Improving a Minibinder Against an ACT Domain-Containing Protein, One Step at a Time

The target is an ACT domain-containing protein from the PVC group of bacteria.

Target sequence: MQFKIEKVDVWMGMAADKPGALGEMLERISKAGAQLEFIFARPAGKDQAVFFLAPVKGTAVLKAARTMGIKKSEQMVSFRIHGPDRAGLGAKIACAMGSEGINISGFSGMTMAKQCLGYMGVNKKDAARAQKILKKILQP

Starting binder sequence: NEAAEVFKLYEAMRRTGKLPKDATEIYRDDKTRIGIYRFDHGSLTVFVLAPEDDDGKPRVSFLTFFNNDDDLDS

In silico complex, binder last:
């Protein structure tokens, strides 16, 4: 099994910073057929949270996203990394990014059944360099 | 760097079944016994999911972290 690396757009929106608000948003977009693999949220001012999610694709999902005010991020992109579970791989990638001055804005991932799947978020200005580093590490 | 340290912590938690001492349980599903735990590492906010294994010990399987001071919100 080889590593697959895919550049994936990150989508963002706002929700009330209260219990259940993020869950209601997720339920709505899931009803439209979204199968999200990446999500995180953080406070974004008074009583608001910004959230980031991926992937957002398909006609019904895109229509639902628009009605919910969910838009493609202009500043963040992610790399979807899928492949065999290797000890120390995450740290190796993070060290390489730091050595090149590339900030990891966010990460979400899991390990199961000797495989890993993760999304690494970076500023779009760093995407080309980040991709080269990932390929060097994962697809030598 | 802080992200590399978080990945090392994640692997240690998976290996040992022990969470950081300052981890806070923010959610637990009573049926599945899956817990979500939060801790800080430097400027990063870190979340892990830890379903219990057959021995009742946490089995860490998901990692999420983000930088609180990132300016990608606009």
């Amino acid at each position: 099994m080889q590593f697959k690396i895919e550049k994936v757009d990150v989508w963002m929106g706002m929700a009330a910073d209260k219990p259940g608000a993020l869950g209601e948003m997720l339920e709505r977009i899931s009803k439209a057929g979204a199968q999200l693999e990446f999500i995180f949220a953080r406070p974004a001012g008074k009583d608001q949270a910004v959230f980031f999610l991926a992937p957002v694709k398909g006609t019904a999902v895109l229509k639902a996203a628009r009605t919910m005010g969910i838009k493609k991020s202009e500043q963040m992109v992610s790399f979807r990394i899928h492949g065999p579970d290797r000890a120390g791989l995450g740290a190796k990638i993070a060290c390489a990014m730091g050595s090149e001055g590339i900030n990891i804005s966010g990460f979400s991932g899991m390990t199961m059944a000797k495989q890993c799947l993760g999304y690494m978020g970076v500023n779009k200005k760093d995407a080309a360099r980040a991709q080269k580093i990932l390929k060097k590490i994962l697809q030598p | 760097n802080e992200a590399a340290e978080v990945f090392k912590l994640y692997e240690a938690m998976r290996r040992t079944g022990k969470l950081p001492k300052d981890a806070t349980e923010i959610y637990r599903d009573d049926k599945t016994r899956i817990g979500i735990y939060r801790f800080d590492h430097g400027s990063l906010t870190v979340f892990v999911l830890a379903p219990e294994d057959d021995d009742g010990k946490p089995r860490v399987s998901f990692l999420t972290f983000f930088n609180n001071d990132d300016d990608l919100d606009s």

The structures and binding effects described here were all computed from models, and none has been tested in the laboratory.

The first step combined three substitutions, A4F, E11I and F65L. On the binder's first helix, A4 only grazed the target's A91, A94 and C95, while E11 lay against A87 and its side chain hydrogen-bonded to the backbone of G88. On strand 4, F65 rested on the target's I104 and F107 and paired with F107 through the backbone. The predicted outcome of the three together was a large loss of binding to the target. The complex could not be modeled reliably, so no new contacts can be described, nor can the blame be divided. The starting design remained the parent.

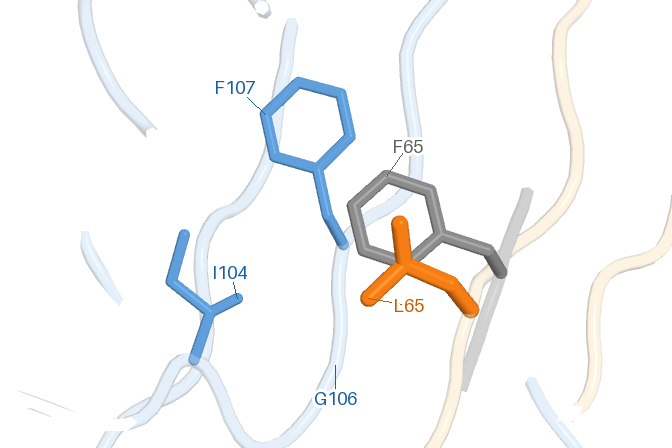
Close-up of F65L, with the old side chain in gray, the new one in orange and the target's I104, G106 and F107 in blue. These views use one predicted model apiece and draw its polar contacts as dashes; the text goes by what most predictions agree on, which may be fewer bonds.

The next step was a single substitution, F7Y. F7 sat on helix 1 of the binder, against the target's G90, A91, A94 and F107. Annotation for the binder: F7Y was predicted to make it bind the target worse. Again the model gave no dependable placement for the new side chain. Tyrosine is phenylalanine plus a hydroxyl, and that polar group may have been unwelcome in a largely nonpolar site. The parent was unchanged.

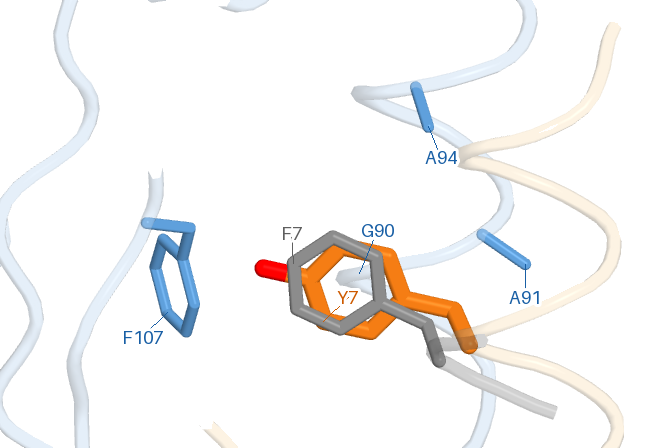
Close-up of F7Y beside the target's G90, A91, A94 and F107.

K8R and D71L were then made together. K8, on helix 1, lay against the target's A91; D71, in the binder's C-terminal loop, only brushed Q75. Following K8R and D71L, this binder was predicted to bind the target far more strongly. R8 kept the contact with A91, and L71 now rested on the target's R42. The nonpolar contact gained by L71 may have helped, but the two substitutions were not separated. Both were carried forward into the new parent.

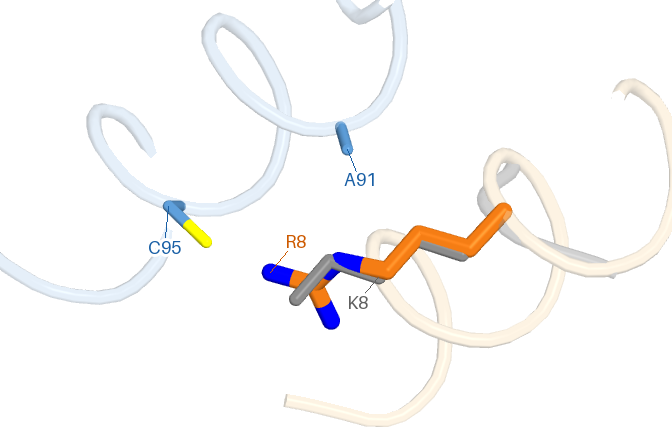
Close-up of K8R near the target's A91 and C95.

Position 7 was revisited with F7L. In the parent, F7 still touched the target's G90, A91, A94 and F107. Evaluated alone, F7L gave a binder predicted to bind far more weakly than the parent. L7 kept G90, A91 and F107 but lost A94, and the binder's N67 lost its backbone pairing with S105. Leucine is smaller and not aromatic, so it probably filled this site less well. The parent stood.

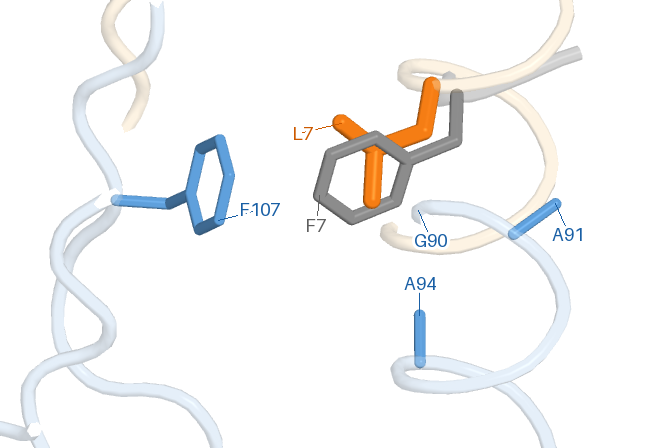
Close-up of F7L beside the target's G90, A91, A94 and F107.

The following step joined F7L to L63M and D70K. F7 had the contacts just described. L63, on strand 4, rested on the target's F107 and paired with G109 through the backbone; D70, in the C-terminal loop, lay against N103 and hydrogen-bonded to S105. The predicted outcome was a large loss of binding to the target. M63 kept both of L63's contacts, whereas K70 held no lasting contact. F7L alone had already been predicted to be very costly, so the shares of the other two remain unknown. None was kept.

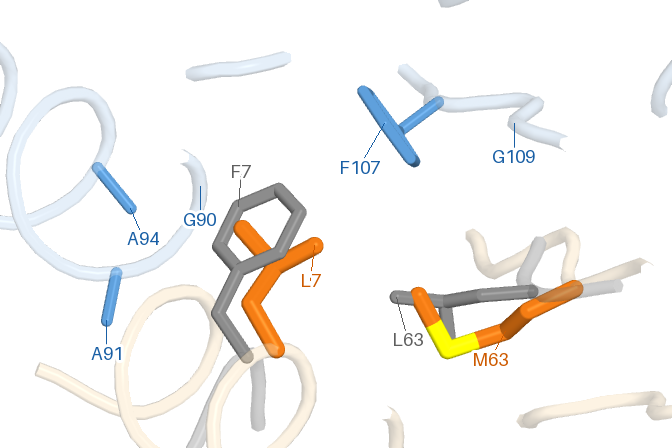
Close-up of F7L and L63M with the target's G90, A91, A94, F107 and G109.

R8I, T64F and D70Q came next. R8 lay against the target's A91, the side chain of T64 on strand 4 hydrogen-bonded to S108 and rested on it, and D70 touched N103 and S105. Annotation for the binder: the trio was predicted to make it bind the target much worse. I8 still met A91. F64 covered F40, F107 and S108 but lost the hydrogen bond, and Q70 had no lasting contact. The lost polar contacts with S108 and S105 may have mattered, though the trio cannot be untangled. The parent stayed.

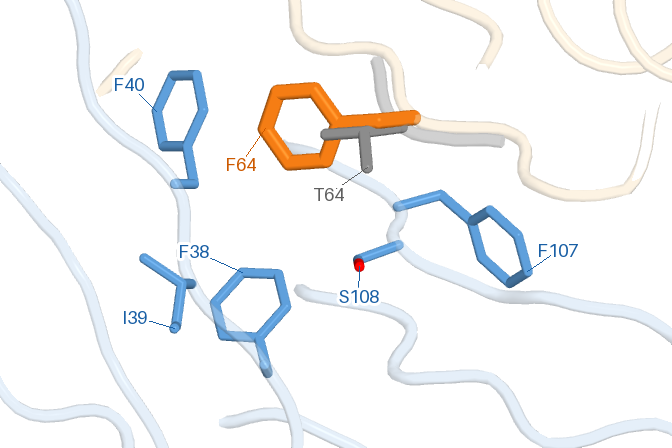
Close-up of T64F with the target's F38, I39, F40, F107 and S108.

F62V was tested alone. F62, on strand 4, rested on the target's G109 and M110. Following F62V, this binder was predicted to bind the target more strongly. V62 touched only M110, and contacts made by Y10, R14 and S61 of the binder disappeared from the model. The contacts therefore do not explain the gain. F62V joined the parent.

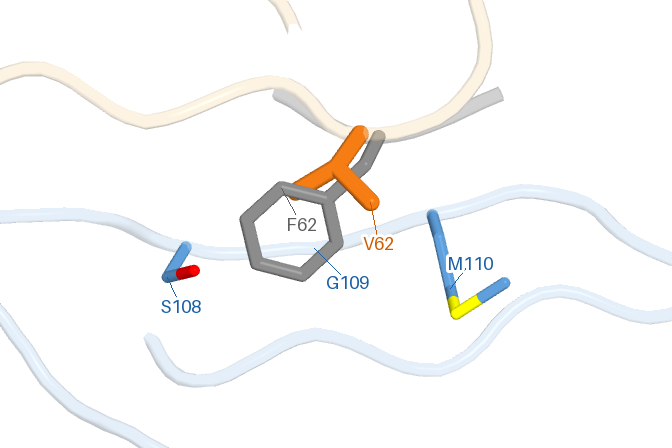
Close-up of F62V with the target's S108, G109 and M110.

E11D, V62T and L71P were combined next. E11 lay against the target's A87 and bonded to the backbone of G88, V62 touched M110, and L71 rested on R42. Evaluated together, they gave a binder predicted to bind more weakly than the parent. D11 kept the bond to G88 but not the contact with A87, T62 still met M110, and P71 merely grazed Q75. The shorter acid at 11 and the lost contact with R42 are both plausible causes. The parent was retained.

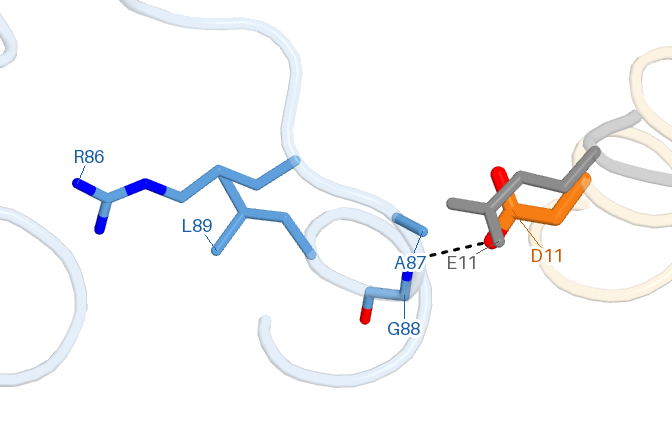
Close-up of E11D with the target's R86, A87, G88 and L89.

D70T isolated the loop aspartate, which lay against the target's N103 and hydrogen-bonded to S105. The predicted outcome of D70T was a large loss of binding to the target. T70 bonded to the backbone of S105 but no longer rested on N103, and the neighboring L72 lost contacts with R42, Q75 and S105. Threonine has no negative charge, which may be part of what was missed here. D70 was kept.

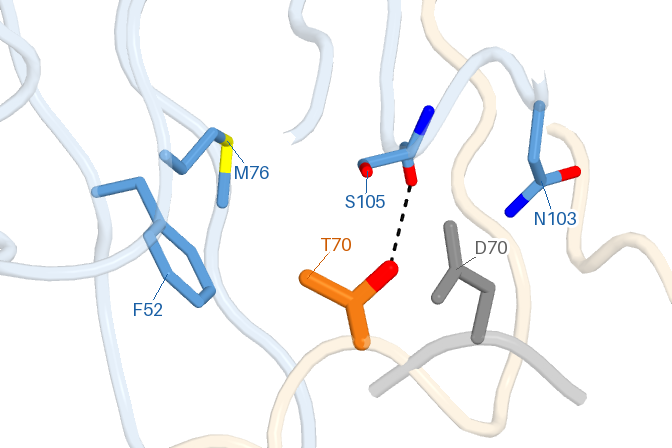
Close-up of D70T with the target's F52, M76, N103 and S105.

L71P returned, now with D73N. L71 rested on the target's R42. D73, in the same loop, touched M12, F52, S73 and Q75, and hydrogen-bonded to S73, E74 and Q75. Annotation for the binder: L71P with D73N was predicted to make it bind the target worse. P71 had no lasting contact, and N73 shifted to R42 and the backbone of S105. The loop seems to have lost its hold around S73 to Q75, but which substitution was responsible is unclear. The parent was unchanged.

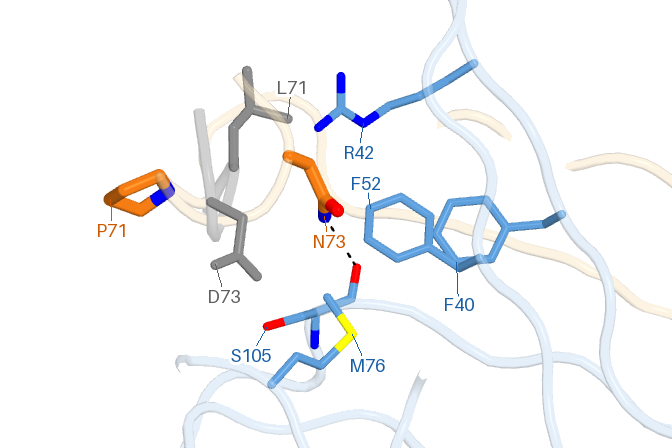
Close-up of L71P and D73N, with the old binder laid onto the new pose and the target's F40, R42, F52, M76 and S105 shown.

A3G altered the start of helix 1, where A3 only skimmed the target's A94 and I104. Following A3G, this binder was predicted to bind the target far more weakly. G3 still skimmed A94. So slight a change in contact does not account for so large an effect; glycine's flexibility may have loosened the helix. A3 stayed.

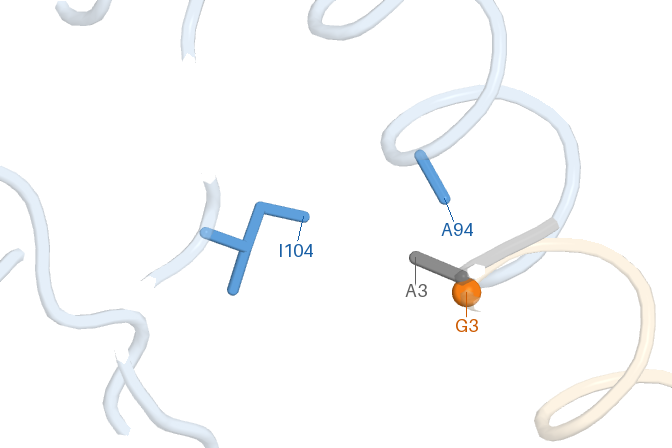
Close-up of A3G near the target's A94 and I104.

E25L and F66Y were introduced together. E25, on strand 1, had no lasting contact with the target; F66, on strand 4, rested on F40 and R42. Evaluated as a pair, they gave a binder predicted to bind more strongly than the parent. L25 remained without contact, and Y66 met the same two residues. The contacts do not show why binding improved, or which substitution was responsible. Both entered the new parent.

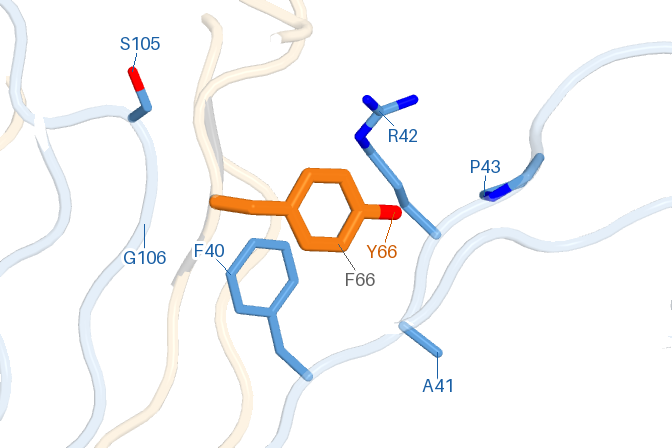
Close-up of F66Y with the target's F40, A41, R42, P43, S105 and G106.

I36T, L49E and V60P lay on strand 2, on strand 3 and in the loop before strand 4, none with a lasting target contact. The predicted outcome of the three was a gain in binding to the target. The new residues also stayed clear of the target, so any benefit was probably indirect, through the binder's own structure. All three were carried forward.

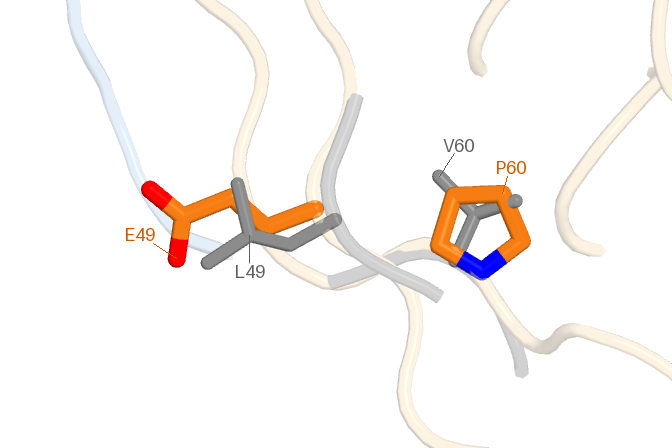
Close-up of L49E and V60P, with no target residue near enough to be drawn.

A4G changed the neighbor of A3. A4 now lay against the target's A91. Annotation for the binder: A4G was predicted to make it bind the target no differently. G4 only skimmed A91, A94 and C95, which suggests that the alanine's small side chain contributed little here. The parent kept A4.

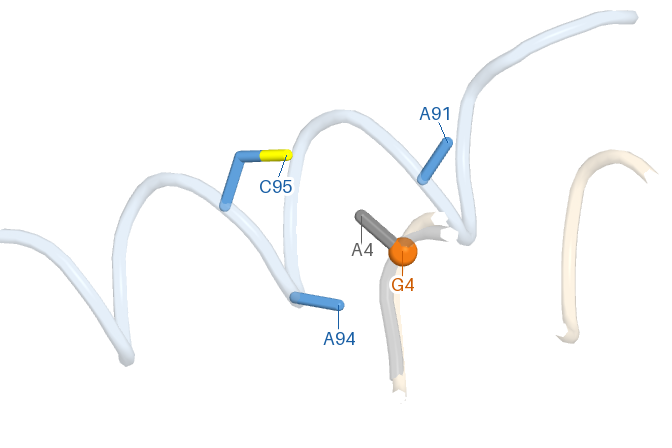
Close-up of A4G with the target's A91, A94 and C95.

F7Y reappeared with Y66S and L72Y. F7 held its usual site, Y66 rested on the target's F40 and R42, and L72, in the C-terminal loop, touched Q75, M76, S105 and N123 while its backbone bonded to R42. Following these substitutions, this binder was predicted to bind the target far more weakly. Y7 kept F7's contacts, but S66 only skimmed S105 and G106, and Y72 had no lasting contact. Serine is too small to replace an aromatic ring, which may explain part of the loss. None was adopted.

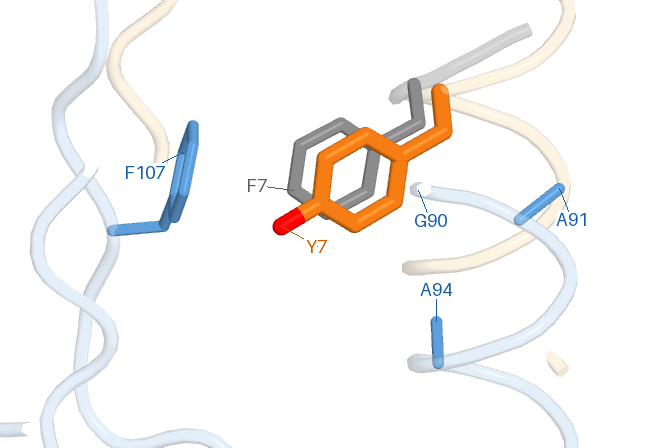
Close-up of F7Y beside the target's G90, A91, A94 and F107.

D73S was tested alone. D73 had the same contacts with M12, F52 and S73 to Q75 as before. Evaluated against the parent, D73S gave a binder predicted to bind about as strongly. S73 kept only the backbone bond to Q75, while the binder's S74 gained hydrogen bonds to the target's S73, E74 and Q75, which may have made up the difference. D73 was retained.

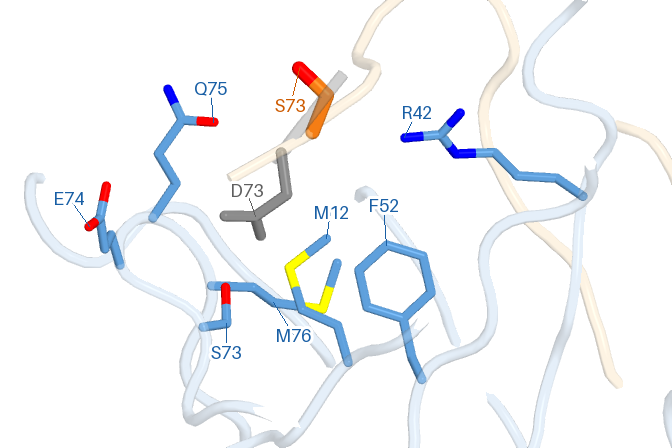
Close-up of D73S with the target's M12, R42, F52, S73, E74, Q75 and M76.

The best design overall was therefore the parent carrying K8R, D71L, F62V, E25L, F66Y, I36T, L49E and V60P, predicted to bind far more strongly than the starting design.

Best binder sequence: NEAAEVFRLYEAMRRTGKLPKDATLIYRDDKTRIGTYRFDHGSLTVFVEAPEDDDGKPRPSVLTFYNNDDLLDS

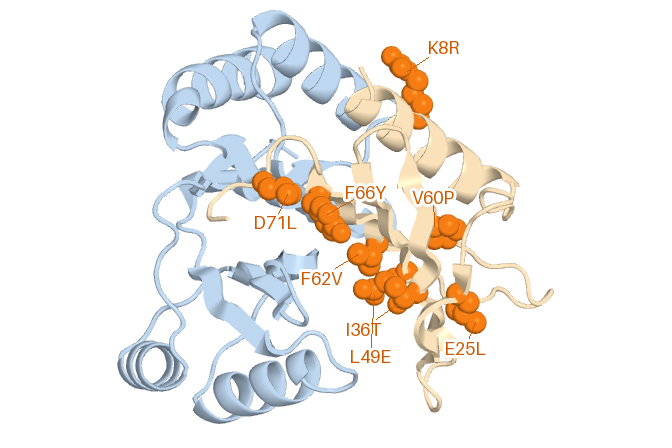
The whole complex, with the target in pale blue, the binder in pale orange and the side chains that differ from the start shown as orange spheres.

For this target, the predictions favor a binder that presents helix 1, strand 4 and the C-terminal loop. The clearest need is phenylalanine at 7, against G90, A91, A94 and F107: leucine and tyrosine each lowered predicted binding on their own. Aspartate at 70 is also favored, since threonine alone was very costly, and lysine and glutamine appeared only in losing combinations. Position 3 is best left as alanine, although position 4 tolerated glycine. Valine is favored over phenylalanine at 62. Other lessons are less certain because substitutions came together: glutamate at 11, threonine at 64, an aromatic at 66 and leucine at 65, 71 and 72 are the safer choices, and proline at 71 is best avoided. Position 73 has more freedom, as serine matched aspartate. Finally, residues far from the target deserve attention too, since changes there coincided with predicted gains that contacts alone could not explain.